The target is ribosomal RNA small subunit methyltransferase I from Betaproteobacteria, and the sequence here may represent only one domain of it. The site combines helical surface with neighbouring loops and a short piece of strand. The binder is an antibody Fv with a heavy and a light chain.

Target sequence: MHTSFAHLIDAARDSFCSGTLYVVATPIGNLADISARALASFEAADVVCAEDTRVTGQLLSAYGIRAKRLVSLREHNERGMAEQVARWLSEGQIVVQVSDAGTPAVSDPGARLVEAVRAAGHPVRRCPAPAP

Starting design: VH: EVQLQESGPSLVKPSQTLSLTCSVTGDSIKRKFWSWIRKFPGNKLEYMGYISGDGDTNYHPSLKSRISITRDTSKNQHYLQLSSVTTEDTATYYCANRGLDYWGEGTLVTVSA VL: DIVLTQSPATLSVTPGDSVSLSCRASQSVYSLLHWYQQKSHESPRLLIKYADELLSGIPSRFSGSGSGTDFTLSINSVETEDFGMYFCQQSSKAPYTFGGGTKLEIK

In silico complex, binder last:
Amino acid sequence: MHTSFAHLIDAARDSFCSGTLYVVATPIGNLADISARALASFEAADVVCAEDTRVTGQLLSAYGIRAKRLVSLREHNERGMAEQVARWLSEGQIVVQVSDAGTPAVSDPGARLVEAVRAAGHPVRRCPAPAP
Amino acid sequence: EVQLQESGPSLVKPSQTLSLTCSVTGDSIKRKFWSWIRKFPGNKLEYMGYISGDGDTNYHPSLKSRISITRDTSKNQHYLQLSSVTTEDTATYYCANRGLDYWGEGTLVTVSA
Amino acid sequence: DIVLTQSPATLSVTPGDSVSLSCRASQSVYSLLHWYQQKSHESPRLLIKYADELLSGIPSRFSGSGSGTDFTLSINSVETEDFGMYFCQQSSKAPYTFGGGTKLEIK
Repeated sequence: MHTSFAHLIDAARDSFCSGTLYVVATPIGNLADISARALASFEAADVVCAEDTRVTGQLLSAYGIRAKRLVSLREHNERGMAEQVARWLSEGQIVVQVSDAGTPAVSDPGARLVEAVRAAGHPVRRCPAPAP
Repeated sequence: EVQLQESGPSLVKPSQTLSLTCSVTGDSIKRKFWSWIRKFPGNKLEYMGYISGDGDTNYHPSLKSRISITRDTSKNQHYLQLSSVTTEDTATYYCANRGLDYWGEGTLVTVSA
Repeated sequence: DIVLTQSPATLSVTPGDSVSLSCRASQSVYSLLHWYQQKSHESPRLLIKYADELLSGIPSRFSGSGSGTDFTLSINSVETEDFGMYFCQQSSKAPYTFGGGTKLEIK
């Protein structure tokens, strides 16, 4: 089980495209609810953006994952963060934004980042992909 | 070193479809972004659009009804199709990578009766 | 669409002169503004990315500055190989747009 699961994460790592923002929802109350592709995105990411880096950092540690770079999303730095993410994406970096499942879209700094990134013409994907 | 080479017809008649190929060497096109840009007479540059590493496209709004960017990863090529051309589509066409730091040599396409 | 206005349209100089080329955006592009050189019968060549980051292999006589809406490309002591067209380009908002260009020509 553990060897096969780690292999699936490694195999999925190469499916992530350069210059793409991935939005990953975090599980509430059950660490086993997160998909292998979501875990692989954390491994593949050059940057992980989170609203609360302590919470996200604990989650990643629970899965044995060390983010290359973990940065905070805060409403007061939204403009600067959108520019910085656009730079990373334009340089071909993979960026993951951790979405808090309970946050309303209107006041969610992650949603405003996604809107700005899309307006700049960069692809944004949800991870795992929405069911058709 | 990444190299890009455009190929296709240099003369296209109005109302036809302009079809160009970009051949990439020195890197795989898989999971990477590839762009098309054109330069009109008079030195005006226009970013036409891109195809992303997972096959999504993003097109200039003025072109979106007429443009198609596609790829064939087995041939390491990407393609531009522009339908219903007019003389105003006469330009030098370039393919480039996402960062626009690698450009093809460009190919002049003239649209003329 | 974000309009980039370059000035002057033509700049006639003698080798050895130092020059500045202007690019103004119709709305903020932050620092997501890039500079290209294009000589006759060649493809555009990226010189500076993100307003002030000089690409590897580009001579240090080139430099860039600015943020928001006002950007400058500077060439300290122009050499004969520098004559040609210069374009700015923004990547802040799709569709990406280019300026109309500045022609740098020998006096």

Numbering runs sequentially along each chain rather than following an antibody scheme. Binder residues are marked heavy or light. All structures and binding outcomes described here come from computation, and none has been measured.

At the start, the heavy chain meets the target around Asp14 to Gly19 and Gly121 to Arg125, while heavy Arg98 also reaches target Leu89 and Ser90. The light chain lies along the helix carrying target Arg79, Glu83, Arg87 and Glu91, and its CDR-L3 meets target Ala119 and Ala120. Each mutant is made from, and compared with, the baseline, meaning the best design so far.

The first mutant combines heavy Gly53→Ala and heavy Asn58→Arg in CDR-H2, where the original residues only graze target Cys17 and Gly121, respectively. Predicted affinity is about the same, and the baseline stays. Heavy Ala53 packs against target Cys17, while heavy Arg58 lies against target Gly121 and hydrogen-bonds to the backbone of target Arg118. The added contacts bring no net benefit, though the separate effects of the two substitutions are unknown.

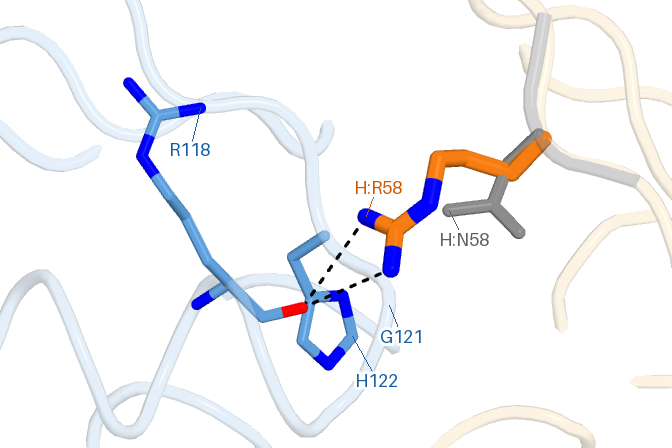
Heavy Asn58→Arg near target Arg118, Gly121 and His122, with the old side chain in gray, the new one in orange and target residues in blue. Each close-up shows one of several predicted models, with close polar atoms joined by dashes; the text counts only contacts that most of the models share.

Light Ala94→Gly alters a CDR-L3 residue whose backbone hydrogen-bonds to the backbone of target Ala119. Predicted binding is weaker, so the substitution is dropped. The hydrogen bond survives, which leaves no lost contact to blame. Removing the methyl group may make the loop more flexible or leave a little space unfilled.

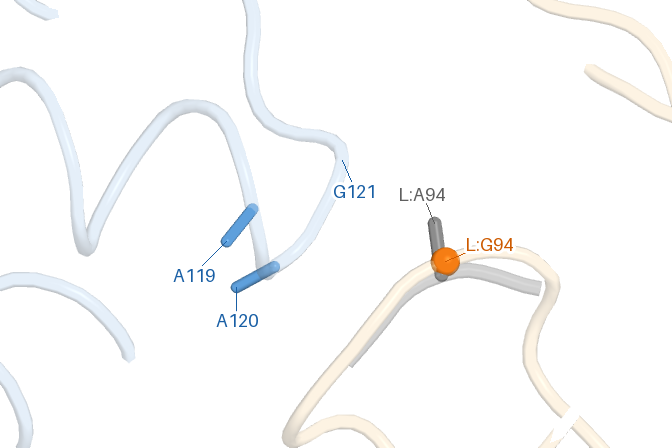
Light Ala94→Gly beside target Ala119, Ala120 and Gly121.

Light Ala94→Val changes the same residue, with its backbone bond to target Ala119. Predicted affinity rises, and this mutant becomes the baseline. Light Val94 keeps the bond and adds packing against target Gly121. Elsewhere, target Glu91 gains a salt bridge from light Lys49 and a hydrogen bond from light Tyr50. Glycine leaves the target backbone exposed, and a small branched side chain probably covers it well. That reading fits the predicted order at this position: valine, then alanine, then glycine.

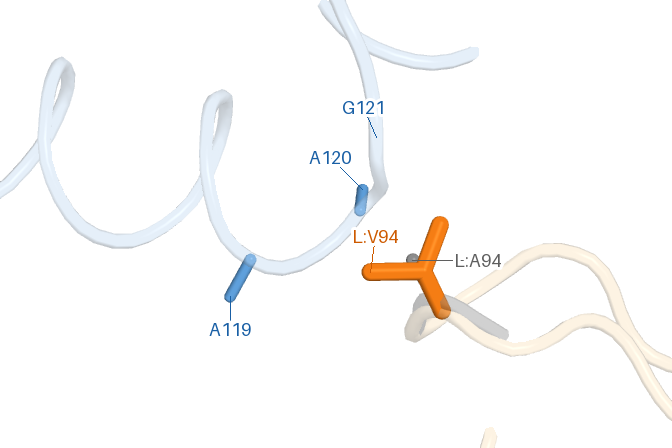
Light Ala94→Val with target Ala119, Ala120 and Gly121.

Next door, light Lys93→Arg replaces a residue in only glancing contact with target Ala119 and Ala120. Predicted binding hardly moves, and the baseline keeps lysine. Arginine is just as loosely engaged, and heavy Tyr50 stops packing on target Gly121. Exchanging one long, positive side chain for another seems to matter little where neither has a close partner.

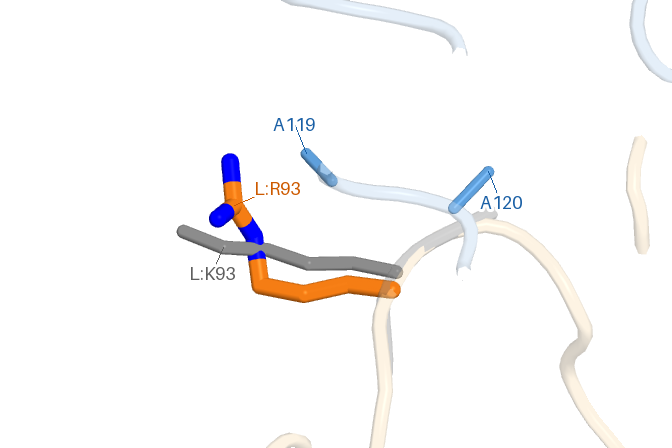
Light Lys93→Arg near target Ala119 and Ala120.

Heavy Arg98→Val acts on CDR-H3. The arginine hydrogen-bonds to target His122 and to the backbones of target Gly19 and Leu89, and packs against target Gly19, Leu89 and Ser90. Predicted affinity falls, and arginine stays. Valine merely brushes target Ser90. Heavy Tyr50 also loses its packing on target Gly121, and light Tyr50 its bond to target Glu91, which now has the like-charged light Glu53 nearby. A short, nonpolar side chain apparently cannot replace one that links three separate stretches of the target.

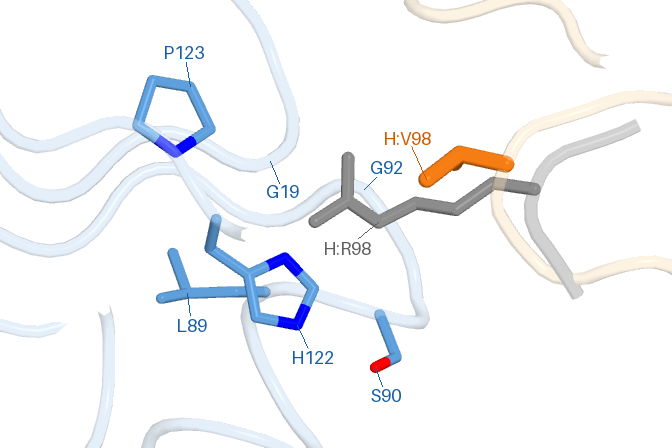
Heavy Arg98→Val among target Gly19, Leu89, Ser90, Gly92, His122 and Pro123.

In CDR-L1, light Leu32→Ile changes a residue that packs against target Glu83. The model gives weaker binding, and leucine is retained. Isoleucine still packs on that glutamate, so the local contacts do not explain the result. Branching closer to the backbone may shift the fit, which would agree with the loss of the light Tyr50 bond to target Glu91 and of heavy Tyr50 packing on target Gly121.

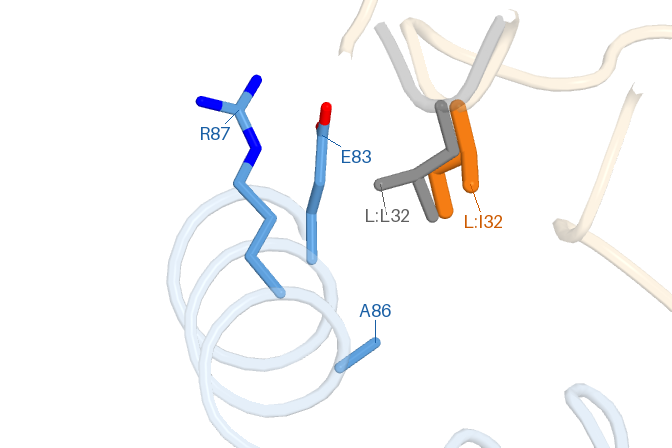
Light Leu32→Ile beside target Glu83, Ala86 and Arg87.

Another mutant pairs light Leu32→Glu with light Ser92→Ile. The leucine rests on target Glu83, and the serine lightly touches target Ala119 and Ala120. Predicted affinity falls, so neither is kept. Both new side chains make only marginal contacts. Light Ser31 loses a hydrogen bond to target Glu83, and light Lys49 and Tyr50 lose their bonds to target Glu91. Putting a negative charge beside target Glu83 is a plausible cause, but a contribution from light Ile92 cannot be excluded.

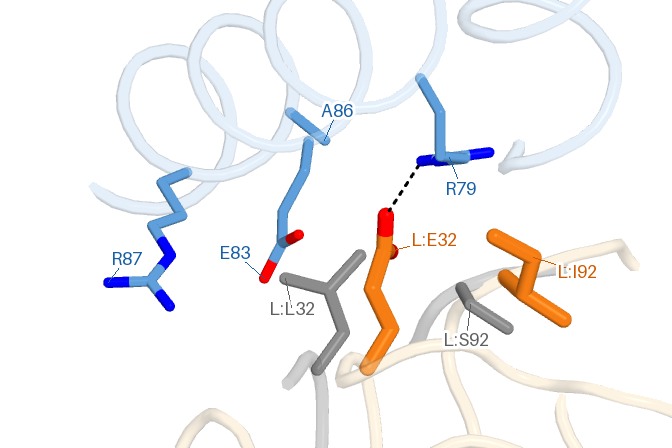
Light Leu32→Glu and light Ser92→Ile, with target Arg79, Glu83, Ala86 and Arg87.

Light Lys49→Asn concerns a framework residue that forms a salt bridge with target Glu91. Binding is predicted to be weaker, and the baseline is unchanged. The shorter, neutral asparagine has no lasting contact with the target, and the light Tyr50 bond to the same glutamate disappears too. Lysine's reach and charge both appear useful here, even though it lies outside the CDRs.

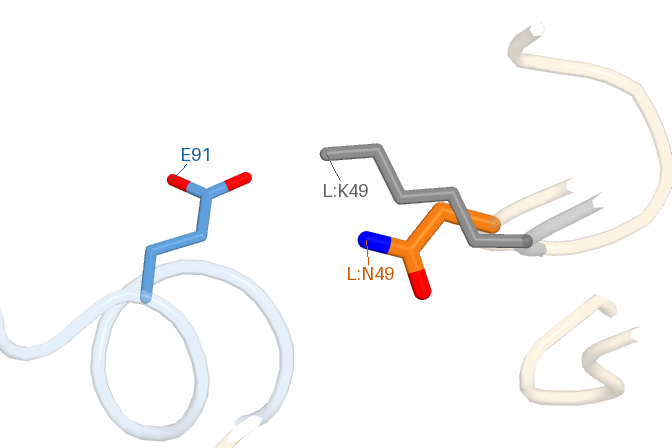
Light Lys49→Asn opposite target Glu91.

Heavy Asp54→Gly removes a CDR-H2 side chain that packs on target Cys17 and forms a salt bridge with target Arg125. Predicted affinity holds roughly level, and the aspartate remains in the baseline. Glycine hydrogen-bonds to target Arg125 through its backbone, which may make up for the missing bridge. Heavy Arg31 loses its packing on target Cys17 and light Tyr50 its bond to target Glu91, so losing that bond does not always lower predicted affinity.

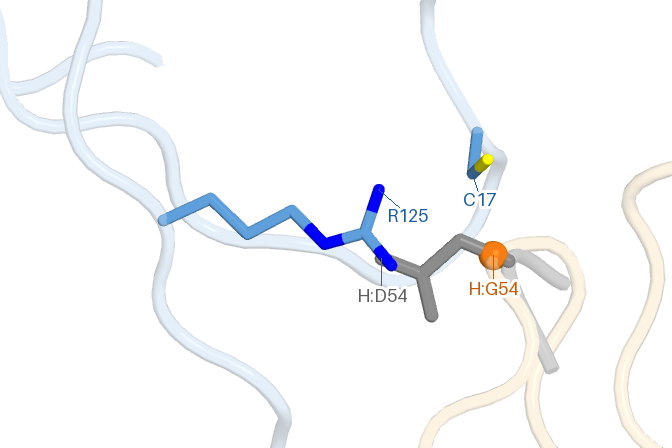
Heavy Asp54→Gly near target Cys17 and Arg125.

Heavy Asp56→Leu replaces the other salt-bridge partner of target Arg125. There is little difference in predicted binding, and the substitution is not adopted. Leucine only skims target Pro123 and Arg125. Taken with the previous mutant, this suggests that either aspartate can be spared while the other is present.

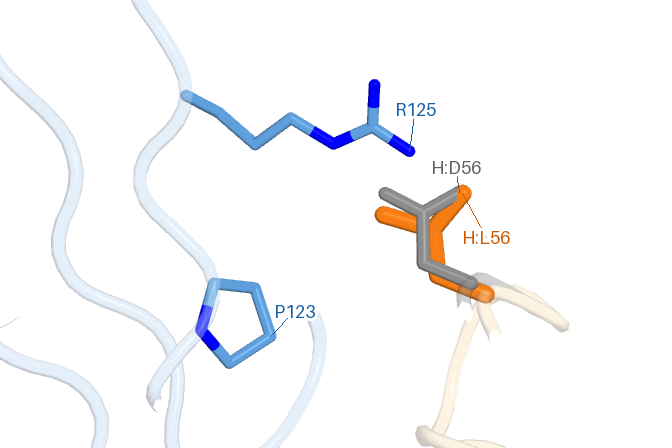
Heavy Asp56→Leu beside target Pro123 and Arg125.

Light Tyr30→Leu is tested together with light Lys93→Arg. In the baseline, the tyrosine packs on target Glu83 and the lysine grazes target Ala119 and Ala120. Predicted binding is stronger, and both substitutions enter the baseline. Light Leu30 packs against target Arg79 as well as Glu83, while light Arg93 remains peripheral and heavy Tyr50 loses its packing on target Gly121. Since light Lys93→Arg made little difference alone, the leucine is the likelier source of the gain. It may fit the aliphatic stems of those two charged target residues better than a flat ring does.

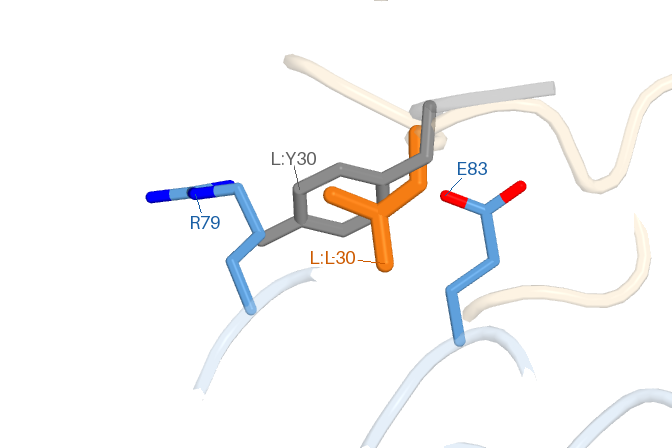
Light Tyr30→Leu with target Arg79 and Glu83.

Light Ser31→Arg exchanges a residue that hydrogen-bonds to target Glu83. The result is essentially unchanged predicted affinity, so serine stays. The arginine packs on target Glu83 without forming a salt bridge and sits close to the positive target Arg87, while heavy Tyr50 regains its packing on target Gly121. Any attraction to the glutamate may be offset by repulsion from the neighbouring arginine.

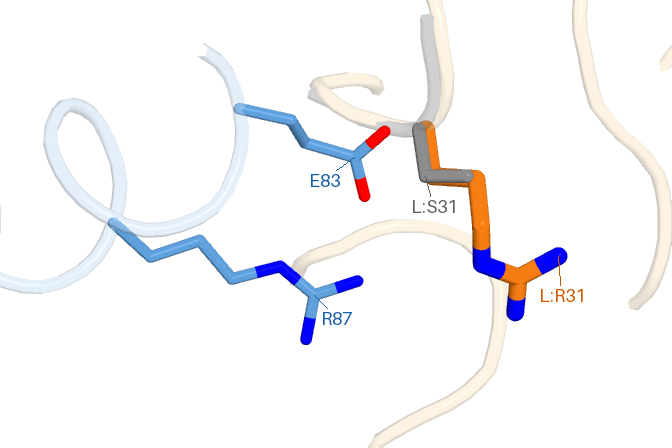
Light Ser31→Arg near target Glu83 and Arg87.

Heavy Arg98→His returns to CDR-H3, where the arginine in the current baseline packs on target Ser90 and hydrogen-bonds to target His122. Predicted affinity rises, making this the new baseline. Histidine packs against target Gly19, Ser90 and His122, and hydrogen-bonds to both target His122 and the backbone of target Leu89. Heavy Gly99 gains a backbone-to-backbone bond with target Ser90, and heavy Tyr50 and Ser52 pack on target Gly121 and Pro123, respectively, although light Tyr50 stops packing on target Glu91. The compact ring probably lets the heavy chain settle more snugly while supplying the hydrogen bonds that valine could not.

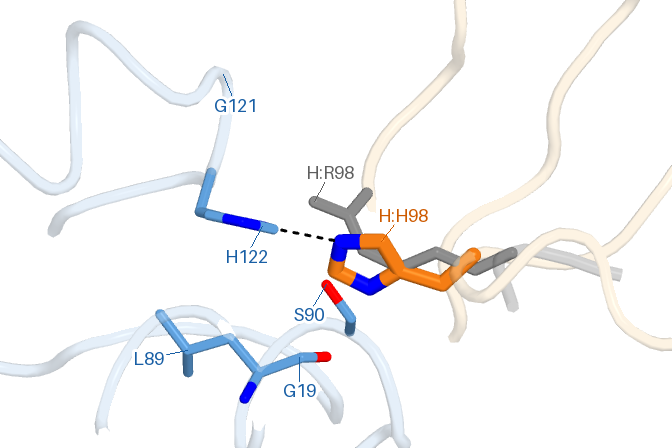
Heavy Arg98→His among target Gly19, Leu89, Ser90, Gly121 and His122.

Light Ser31→Ala comes with light Ser91→Thr. The first serine now bonds to target Glu83 through its backbone, and the second just reaches target Ala120. This pair weakens predicted binding and is set aside. Local contacts stay the same, but heavy His98 loses its packing on target Gly19 and its bond to target Leu89. Heavy Ser52 leaves target Pro123, and heavy Phe33 picks up target Gly19. A small shift across the interface may be responsible, and it cannot be assigned to either substitution.

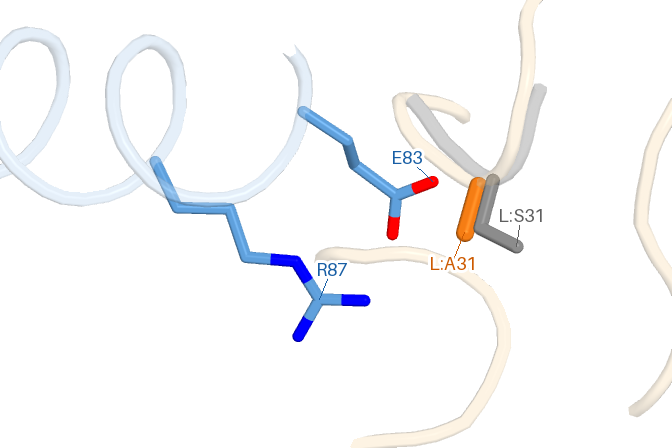
Light Ser31→Ala beside target Glu83 and Arg87.

Heavy Phe33→Ser and heavy Asp54→Tyr together replace a ring packed on target Pro123 and a salt bridge to target Arg125. Predicted affinity is about level with the baseline, which stands. The serine hardly reaches the proline, while the tyrosine packs on target Cys17, Tyr22 and Arg125 and hydrogen-bonds to target Tyr22. Heavy Tyr50 now packs on target Pro123, and heavy His98 and light Tyr96 bond to the backbone of target Gly121. Heavy His98, however, gives up its packing on target Gly19 and Ser90 and its bond to target Leu89. The gains and losses seem to cancel.

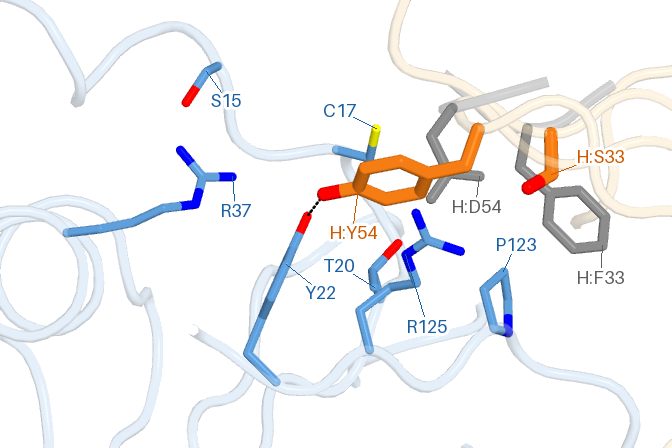
Heavy Asp54→Tyr and heavy Phe33→Ser, with target Ser15, Cys17, Thr20, Tyr22, Arg37, Pro123 and Arg125.

Heavy Asp54→Tyr on its own again replaces the salt bridge to target Arg125, this time with heavy Phe33 in place. Predicted binding is weaker, and the aspartate is kept. The tyrosine makes the same contacts as before, plus a bond to the backbone of target Ser15. Yet heavy His98 loses its hold on target Gly19 and Leu89, and heavy Ser52 leaves target Pro123, while heavy Phe33 packs on target Gly19. Because glycine is tolerated here, bulk is a likelier problem than lost charge. The smaller heavy Ser33 may have given the interface room to accommodate the tyrosine.

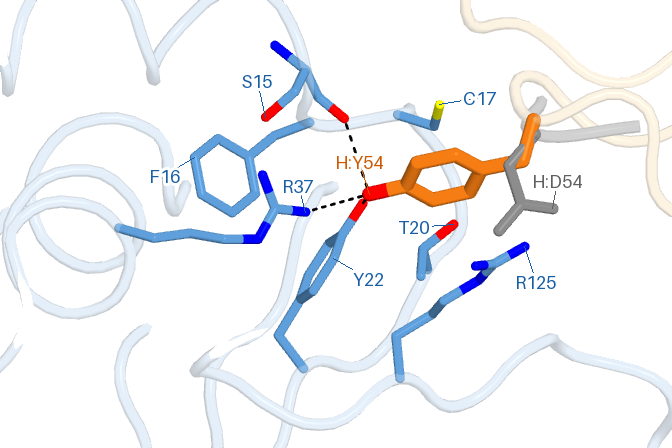
Heavy Asp54→Tyr with target Ser15, Phe16, Cys17, Thr20, Tyr22, Arg37 and Arg125.

The best design overall carries heavy Arg98→His, light Tyr30→Leu, light Lys93→Arg and light Ala94→Val. Its predicted binding is far stronger than that of the starting design, and its interface is modelled with confidence.

Final design: VH: EVQLQESGPSLVKPSQTLSLTCSVTGDSIKRKFWSWIRKFPGNKLEYMGYISGDGDTNYHPSLKSRISITRDTSKNQHYLQLSSVTTEDTATYYCANHGLDYWGEGTLVTVSA VL: DIVLTQSPATLSVTPGDSVSLSCRASQSVLSLLHWYQQKSHESPRLLIKYADELLSGIPSRFSGSGSGTDFTLSINSVETEDFGMYFCQQSSRVPYTFGGGTKLEIK

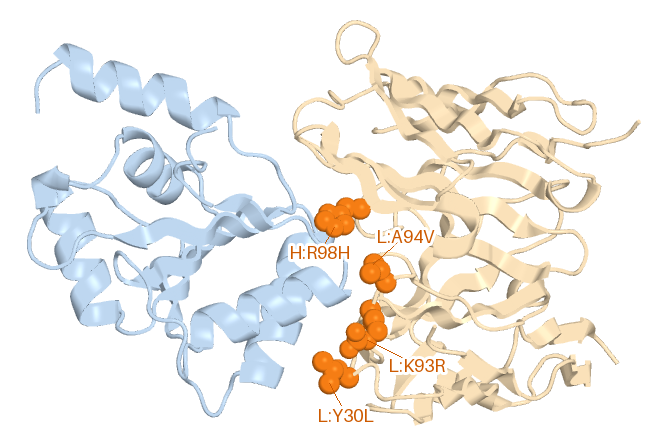
The whole final complex, with the target in pale blue, the binder in pale orange and the side chains that differ from the start as orange spheres.

For this target, the predictions favor a compact, hydrogen-bonding side chain at heavy 98, with histidine linking target Gly19, Leu89, Ser90 and His122. They favor valine at light 94 over target Gly121, leucine at light 30 and 32 against the helix around target Glu83, and lysine at light 49 opposite target Glu91. Heavy Arg31, heavy Tyr50, and light Tyr50, Glu53 and Tyr96 also carry the modelled interface, though none is varied here. Heavy 56 and light 93 appear more forgiving, and target Arg125 does not seem to need both aspartates.

The predictions argue against valine at heavy 98, glycine at light 94, asparagine at light 49, isoleucine and possibly an acid at light 32, and tyrosine at heavy 54 while heavy Phe33 remains. Extra contacts alone do not ensure higher predicted affinity, particularly when they come at the expense of those around heavy His98.